# Side-chain requirements of an antibody Fv modelled against a Bradyrhizobium head-tail adaptor protein

The starting design is an antibody Fv set against the loops and adjoining strands of a head-tail adaptor protein from Bradyrhizobium.

Target: MSAKVRRVATVNSGRGLRWPSKQPAEVLDFAIDWTARLEGDAIASSAFVVPPGVTAASSSRSARETVVWLAGGVDRGSYLVVNRITTTAGREMRQAVRIRIRARSRQ

Starting design: VH: QVQLVQSGAEVKKPGSSVKVSCKASGGTYRFLPSHWVRQAPGQGLEWMGIIYFKTGKTYYNQRFKGRVTITADESTSTAYMELSSLRSEDTAVYYCARVFGDEDTDNITYVWGQGTLVTVSS VL: DIVMTQTPLSLSVTPGQPASISCRSSQSLLTFAGANLLHWYLQKPGQSPQLLIYEASNRASGVPDRFSGSGSGTDFTLKISRVEAEDVGVYYCMQNRGDKYTFGQGTKLEIK

Computed backbone of the complex, before any changes:
Amino acid sequence: MSAKVRRVATVNSGRGLRWPSKQPAEVLDFAIDWTARLEGDAIASSAFVVPPGVTAASSSRSARETVVWLAGGVDRGSYLVVNRITTTAGREMRQAVRIRIRARSRQ
Amino acid sequence: QVQLVQSGAEVKKPGSSVKVSCKASGGTYRFLPSHWVRQAPGQGLEWMGIIYFKTGKTYYNQRFKGRVTITADESTSTAYMELSSLRSEDTAVYYCARVFGDEDTDNITYVWGQGTLVTVSS
Amino acid sequence: DIVMTQTPLSLSVTPGQPASISCRSSQSLLTFAGANLLHWYLQKPGQSPQLLIYEASNRASGVPDRFSGSGSGTDFTLKISRVEAEDVGVYYCMQNRGDKYTFGQGTKLEIK
Repeated sequence: MSAKVRRVATVNSGRGLRWPSKQPAEVLDFAIDWTARLEGDAIASSAFVVPPGVTAASSSRSARETVVWLAGGVDRGSYLVVNRITTTAGREMRQAVRIRIRARSRQ
Repeated sequence: QVQLVQSGAEVKKPGSSVKVSCKASGGTYRFLPSHWVRQAPGQGLEWMGIIYFKTGKTYYNQRFKGRVTITADESTSTAYMELSSLRSEDTAVYYCARVFGDEDTDNITYVWGQGTLVTVSS
Repeated sequence: DIVMTQTPLSLSVTPGQPASISCRSSQSLLTFAGANLLHWYLQKPGQSPQLLIYEASNRASGVPDRFSGSGSGTDFTLKISRVEAEDVGVYYCMQNRGDKYTFGQGTKLEIK
């Protein structure tokens, strides 16, 4: 059982994907659910490409999801993170996800 | 444990067709592609084609595209390979293979069927 | 088609000694994700093939750590640090980057 809130971007047709924001000092996990684009295939490997200012501290993959731990970013910043995968059937695929950095939200 | 069970050995005459089945036992979710590979006696492995179980999309080795048809039945978790216009050089063991994800661990497992000997002789 | 060339085609090894099998592809197998779409299979006598190594260097579940894979691009190697009797069979490399999956010719490993 897991009680933690998951920050998952679900791949869909044609729309830009976003993750929930993070604070600059936070190091949090963000996921991409590839299921719809895989069409019954499976993820064999994954790499994340992050823009300057944000760091991919670590990453992992499952058969249908990829996860990156993101660190850094400046307050009010917006960053486009790209995930590149290979599949067991030899497909090479990519997905971009936007993350915004916010020092805090007002109550 | 997931296993792939193939139909039994067949003896065929040149010019006929053969249809080999491959059924997955265990597991109810089939999102992974099914492959077909053959091995002539004393020879190496030769890939024939692939079907994406969920969508029915197929891709064939050009060598076999005109003679091979791969299909799948989601309701029975069974893939089929039909090879037509058989020749003596089609005598081989035919294997199916699938990639299964373990839902508990997300590990990827490659599973092969036991093979089906098809003998083509006049 | 991507041609896969294995060397040697036959290998006779004293138990406990190392073994090494080379596989060369006619085109690069390195993807933009940094993975090499090169895989190693073992076909033991009378059995169907089983996966040993996927994406050049990752051991499949249940594969002993005496098996290791290395290489990138066009040149790949499978190593067995200490050969055991159960390791006999034919070893195949396979690529799935091209439009058509292709296998190497196979390397038969025997115990001397």

Residues are numbered sequentially along each chain, not by an antibody convention. The heavy-chain loops meet target Glu39, Asp41, Ala42 and Ser62, while the light-chain loops lie mainly along target Arg84 to Met93. Both chains reach the turn at target Thr88 and Ala89. All structures and effects described here come from computation, not experiment. Each variant is compared with the parent sequence, the best design up to that point.

(1) With light-chain Phe32 swapped to Tyr, the predicted hold on the target loosens. The phenyl ring lies against target Arg84, Glu92 and Met93, whereas the variant cannot be placed reliably. There may be no room for the added hydroxyl.

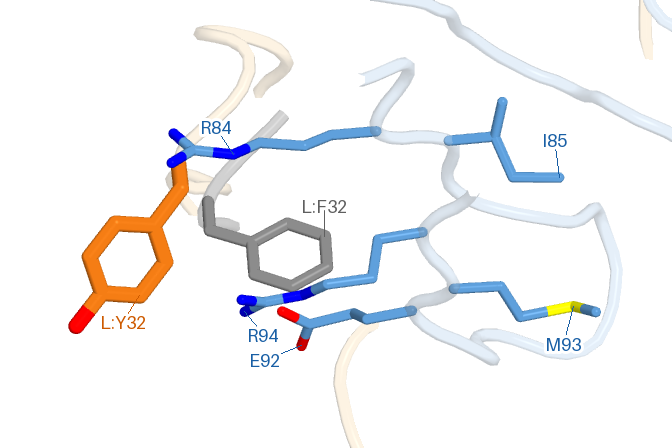
Light-chain Phe32 (gray) to Tyr (orange), overlaid on the parent pose, with target residues including Arg84, Glu92 and Met93 in blue. In every panel, a dashed line is a polar contact in that particular model; the text counts only contacts that most of the models share.

(2) The light-chain Gly98 to Asn variant is predicted to bind about as well as the parent sequence. Glycine has no steady contact, while asparagine forms a main-chain hydrogen bond with the backbone of target Gly90. That bond brings no clear advantage here, and the parent stands.

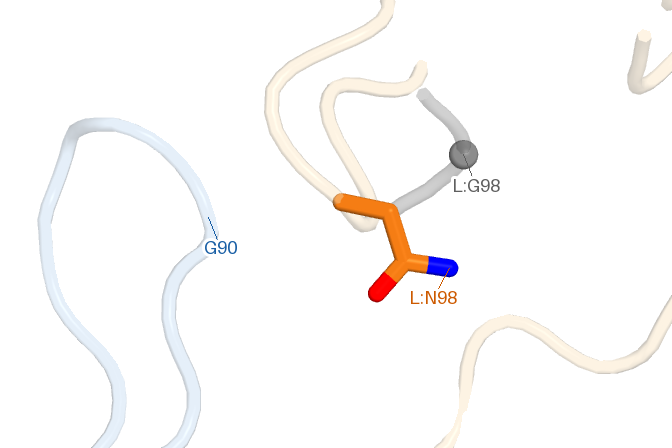
Light-chain Gly98 to Asn beside target Gly90, with the parent overlaid on the variant's pose.

(3) Consider heavy-chain Asp106 to Gln: predicted affinity is lowered. Aspartate, in CDR-H3, rests against target Ser62, and the glutamine variant finds no dependable placement. The short reach of aspartate may matter, or its negative charge near target Arg64.

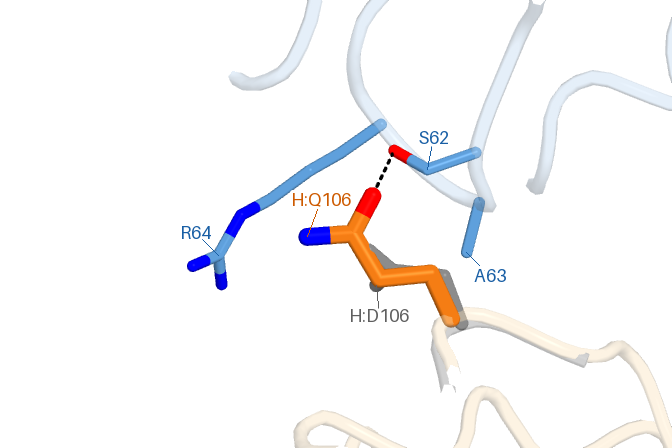
Heavy-chain Asp106 to Gln, with target Ser62, Ala63 and Arg64.

(4) Swapping heavy-chain Asp106 to His leads to a loss of predicted affinity. The modelled complex is again too uncertain to show what replaces the contact with target Ser62. Histidine and glutamine both add bulk and remove the negative charge, so the two explanations remain entangled.

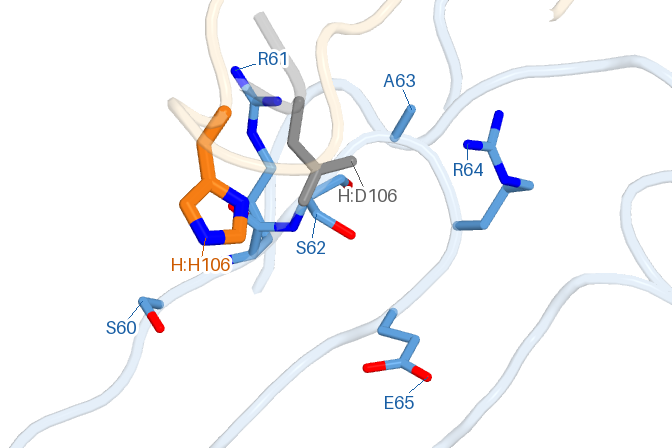
Heavy-chain Asp106 to His, overlaid on the parent pose beside target Ser60 through Glu65.

(5) For light-chain Arg97 to Asn, the computed consequence is weaker complex formation. This CDR-L3 arginine forms a salt bridge with target Glu92, and the variant has no well-defined pose. A short, neutral amide probably cannot replace the charge pair.

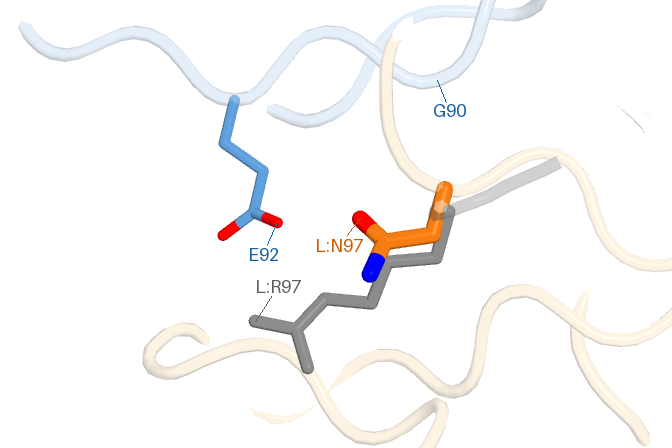
Light-chain Arg97 to Asn, overlaid on the parent pose near target Gly90 and Glu92.

(6) With heavy-chain Gly101 to Leu and light-chain Gly98 to Asn together, the modelled hold tightens. Neither glycine has a steady contact, but leucine now sits against target Ala63 and asparagine again bonds, backbone to backbone, with target Gly90. Light-chain Thr31 trades packing for a hydrogen bond to target Thr86, and light-chain Glu55 eases off target Ala44. Since asparagine alone makes little difference, the new nonpolar contact probably contributes, by itself or in concert with it. Both swaps are carried forward.

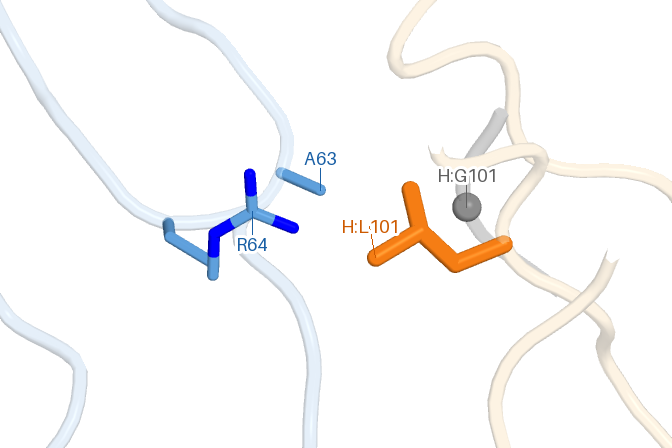
Heavy-chain Gly101 to Leu, with target Ala63 and Arg64.

(7) The light-chain Asn98 to Thr variant is predicted to be a far weaker binder than the parent sequence. The parent's backbone bond to target Gly90 gives way to a complex that cannot be modelled with confidence. Glycine and asparagine both adopt backbone angles that β-branched threonine resists, which may explain why this loop accepts them more readily.

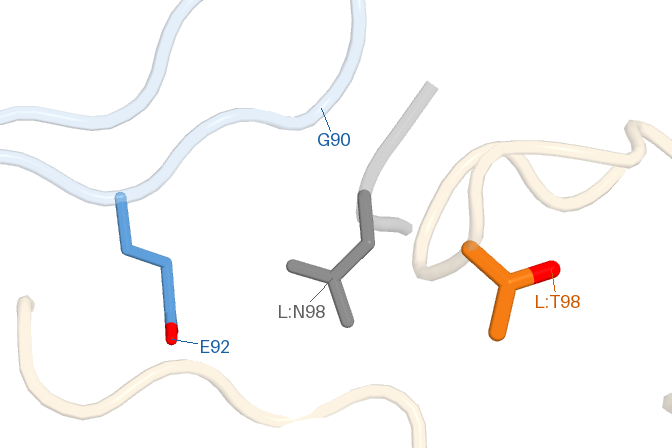
Light-chain Asn98 to Thr, with target Gly90 and Glu92.

(8) Consider light-chain Glu55 to Val: computed affinity falls. In CDR-L2, glutamate only grazes target Ala44 and Ser45. Valine grazes just the former, while light-chain Ala35 gains contact with target Thr86. These small shifts hardly explain the loss, though a polar group may better suit the neighboring serine.

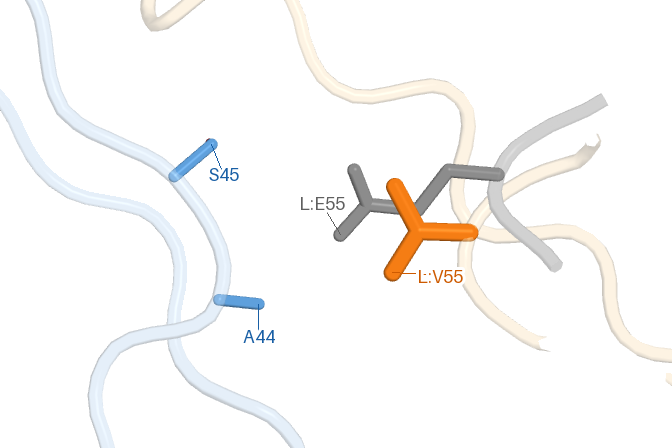
Light-chain Glu55 to Val, with target Ala44 and Ser45.

(9) Swapping light-chain Phe32 to Ile leads to a gain in predicted affinity. Isoleucine keeps the packing against target Arg84 and Glu92 and the backbone hydrogen bond to the latter, but gives up target Met93. Taken with the tyrosine result, this suggests that a compact aliphatic group fits against these long target side chains better than a ring. The swap is retained.

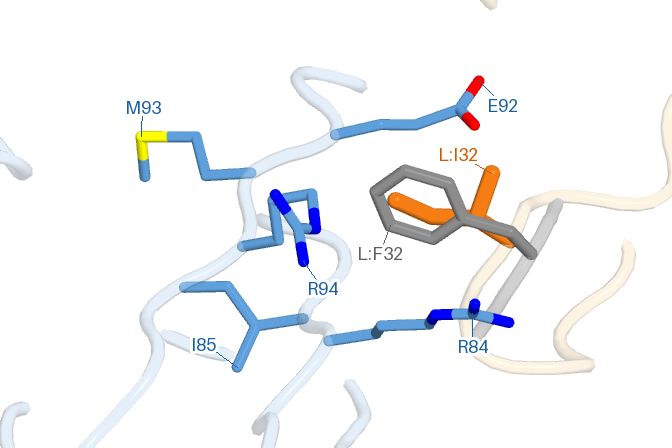
Light-chain Phe32 to Ile, with target Arg84, Glu92 and Met93.

(10) For heavy-chain Phe31 to Asp, the computed consequence is stronger complex formation. Either residue merely brushes target Gly40. Elsewhere, heavy-chain Val99 leaves target Thr88, and heavy-chain Arg30 approaches the like-charged target Arg64. The contacts do not account for the gain, although aspartate might offset the nearby positive charge. This swap also joins the parent sequence.

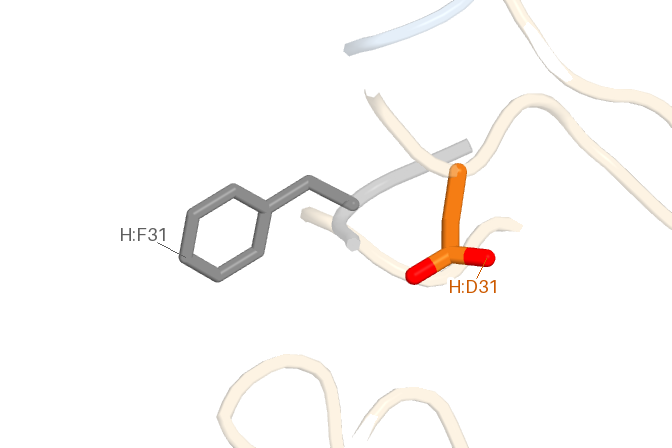
Heavy-chain Phe31 to Asp, with no target residue near enough to draw.

(11) With light-chain Thr31 swapped to Tyr, the predicted hold loosens sharply. Threonine hydrogen-bonds to target Thr86 and lies against target Glu92, whereas the variant has no trustworthy placement. Tyrosine probably carries its hydroxyl too far out and crowds the strands.

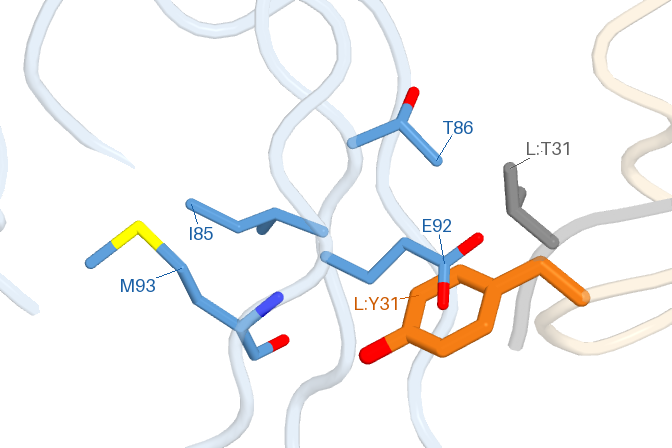
Light-chain Thr31 to Tyr, with target Ile85, Thr86, Glu92 and Met93.

(12) The heavy-chain Tyr29 to Phe variant is about level with the parent sequence in predicted binding. Neither ring engages the target steadily, so the hydroxyl seems dispensable. Heavy-chain Asp106 picks up target Ala63 without evident benefit, and tyrosine stays.

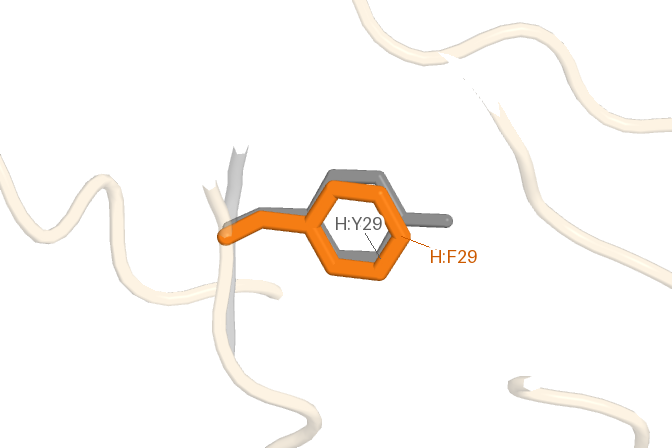
Heavy-chain Tyr29 to Phe, with no target residue near enough to draw.

(13) Consider heavy-chain Tyr110 to Gln: predicted affinity is greatly lowered. Tyrosine only skims target Thr88, and glutamine makes no steady contact. Yet the interface shifts: among other changes, heavy-chain Leu32 leaves target Asp41 and Ala42, while contacts appear at target Ser45, Thr88 and Ala89. The ring may act indirectly, bracing the binding loops from the base of CDR-H3.

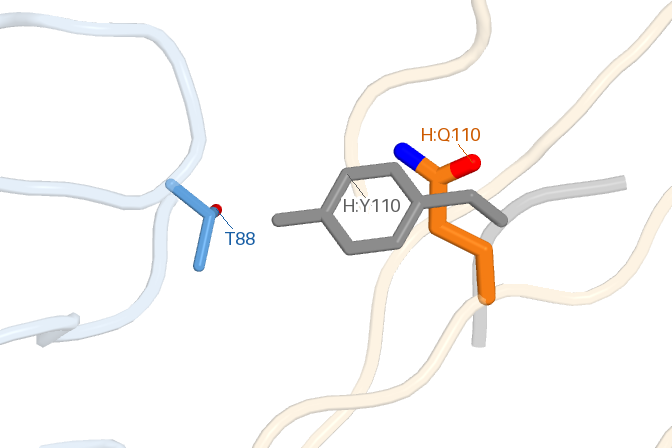
Heavy-chain Tyr110 to Gln, with target Thr88.

(14) Swapping light-chain Asp99 to Tyr leaves predicted affinity roughly at parity. The backbone hydrogen bond with target Ala89 survives, but target Arg91 loses its salt bridge and packing with this position, along with a hydrogen bond to heavy-chain Tyr59. The main chain may count for more here than the charge pair. Aspartate is kept.

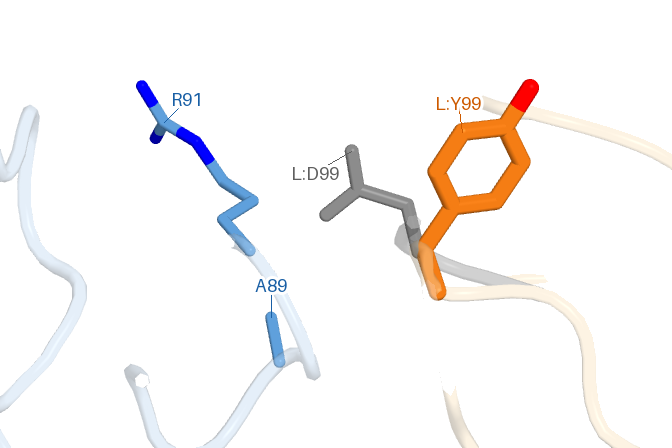
Light-chain Asp99 to Tyr, with target Ala89 and Arg91.

(15) For heavy-chain Leu32 to Trp, the computed consequence is much weaker complex formation. Tryptophan retains leucine's contacts with target Asp41 and Ala42 and also reaches target Arg64. However, heavy-chain Pro33 loses target Ala89, and heavy-chain Arg30 is no longer near target Arg64. The bulky indole may displace CDR-H1 even as it touches more of the target.

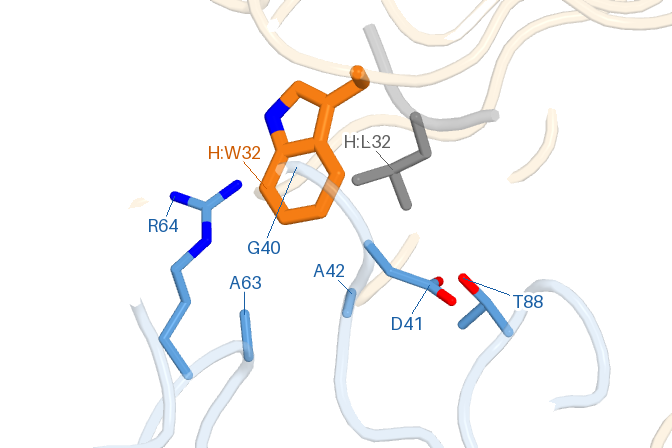
Heavy-chain Leu32 to Trp, with target residues including Asp41, Ala42 and Arg64.

(16) With heavy-chain Pro33 swapped to Leu, the modelled hold is essentially unchanged. Leucine exchanges target Asp41 for Thr88 and keeps target Ala89, which heavy-chain Tyr52 now also meets. Meanwhile heavy-chain Leu32 loses target Asp41, heavy-chain Glu103 its salt bridge with target Arg64, and light-chain Asn96 its bond to target Thr88. Gains and losses appear to cancel, and proline remains.

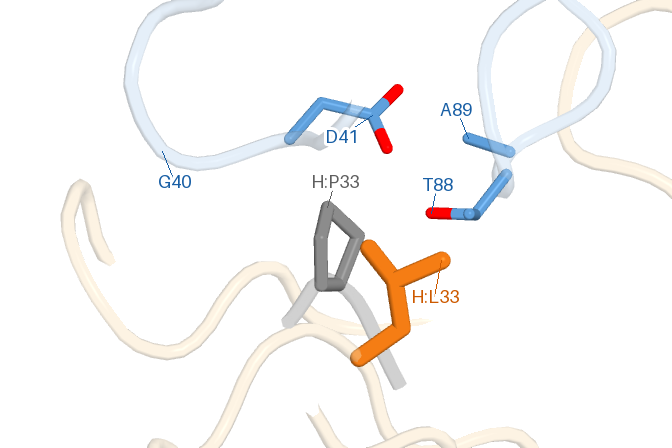
Heavy-chain Pro33 to Leu, with target Gly40, Asp41, Thr88 and Ala89.

(17) The variant combining heavy-chain Pro33 to Tyr and heavy-chain Asp106 to Tyr is predicted to bind more weakly than the parent sequence. The first tyrosine leaves target Asp41 but packs against and hydrogen-bonds to target Thr88 and Ala89. The second loses target Ser62 and finds no steady partner. Heavy-chain Leu32 also parts from target Asp41 and Ala42, and heavy-chain Glu103 from target Arg64. The loss resembles those of the earlier Asp106 swaps, but neither tyrosine is tested alone.

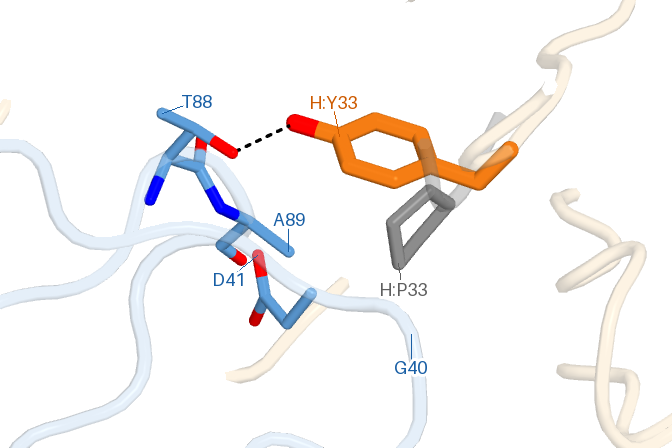
Heavy-chain Pro33 to Tyr, with target Gly40, Asp41, Thr88 and Ala89.

The best design overall is variant 10, which carries heavy-chain Phe31 to Asp and Gly101 to Leu, and light-chain Phe32 to Ile and Gly98 to Asn. Its predicted binding is far better than that of the starting design, and its interface is modelled with moderate confidence.

Final design: VH: QVQLVQSGAEVKKPGSSVKVSCKASGGTYRDLPSHWVRQAPGQGLEWMGIIYFKTGKTYYNQRFKGRVTITADESTSTAYMELSSLRSEDTAVYYCARVFLDEDTDNITYVWGQGTLVTVSS VL: DIVMTQTPLSLSVTPGQPASISCRSSQSLLTIAGANLLHWYLQKPGQSPQLLIYEASNRASGVPDRFSGSGSGTDFTLKISRVEAEDVGVYYCMQNRNDKYTFGQGTKLEIK

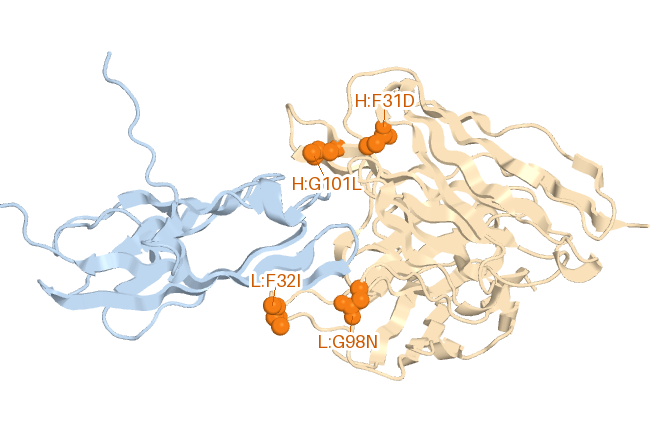
The final complex, with the target pale blue, the binder pale orange and the side chains that differ from the start as orange spheres.

Along target Arg84 to Glu92, the predictions favor a small hydrogen-bonding residue at light-chain 31, a compact aliphatic one at light-chain 32, and arginine at light-chain 97 to pair with target Glu92. Light-chain 98 and 99 engage the target's turn through their backbones: the former accepts asparagine or glycine, the latter aspartate or tyrosine. Light-chain 55 does better with glutamate than with valine.

On the heavy-chain side, they favor leucine at 32 against target Asp41 and Ala42, aspartate at 31, and aspartate at 106 beside target Ser62. Leucine at heavy-chain 101, against target Ala63, is favored at least in the company of light-chain Asn98. They argue against large rings at light-chain 31 and heavy-chain 32, threonine at light-chain 98, and glutamine in place of heavy-chain Tyr110, however slight that tyrosine's direct contact.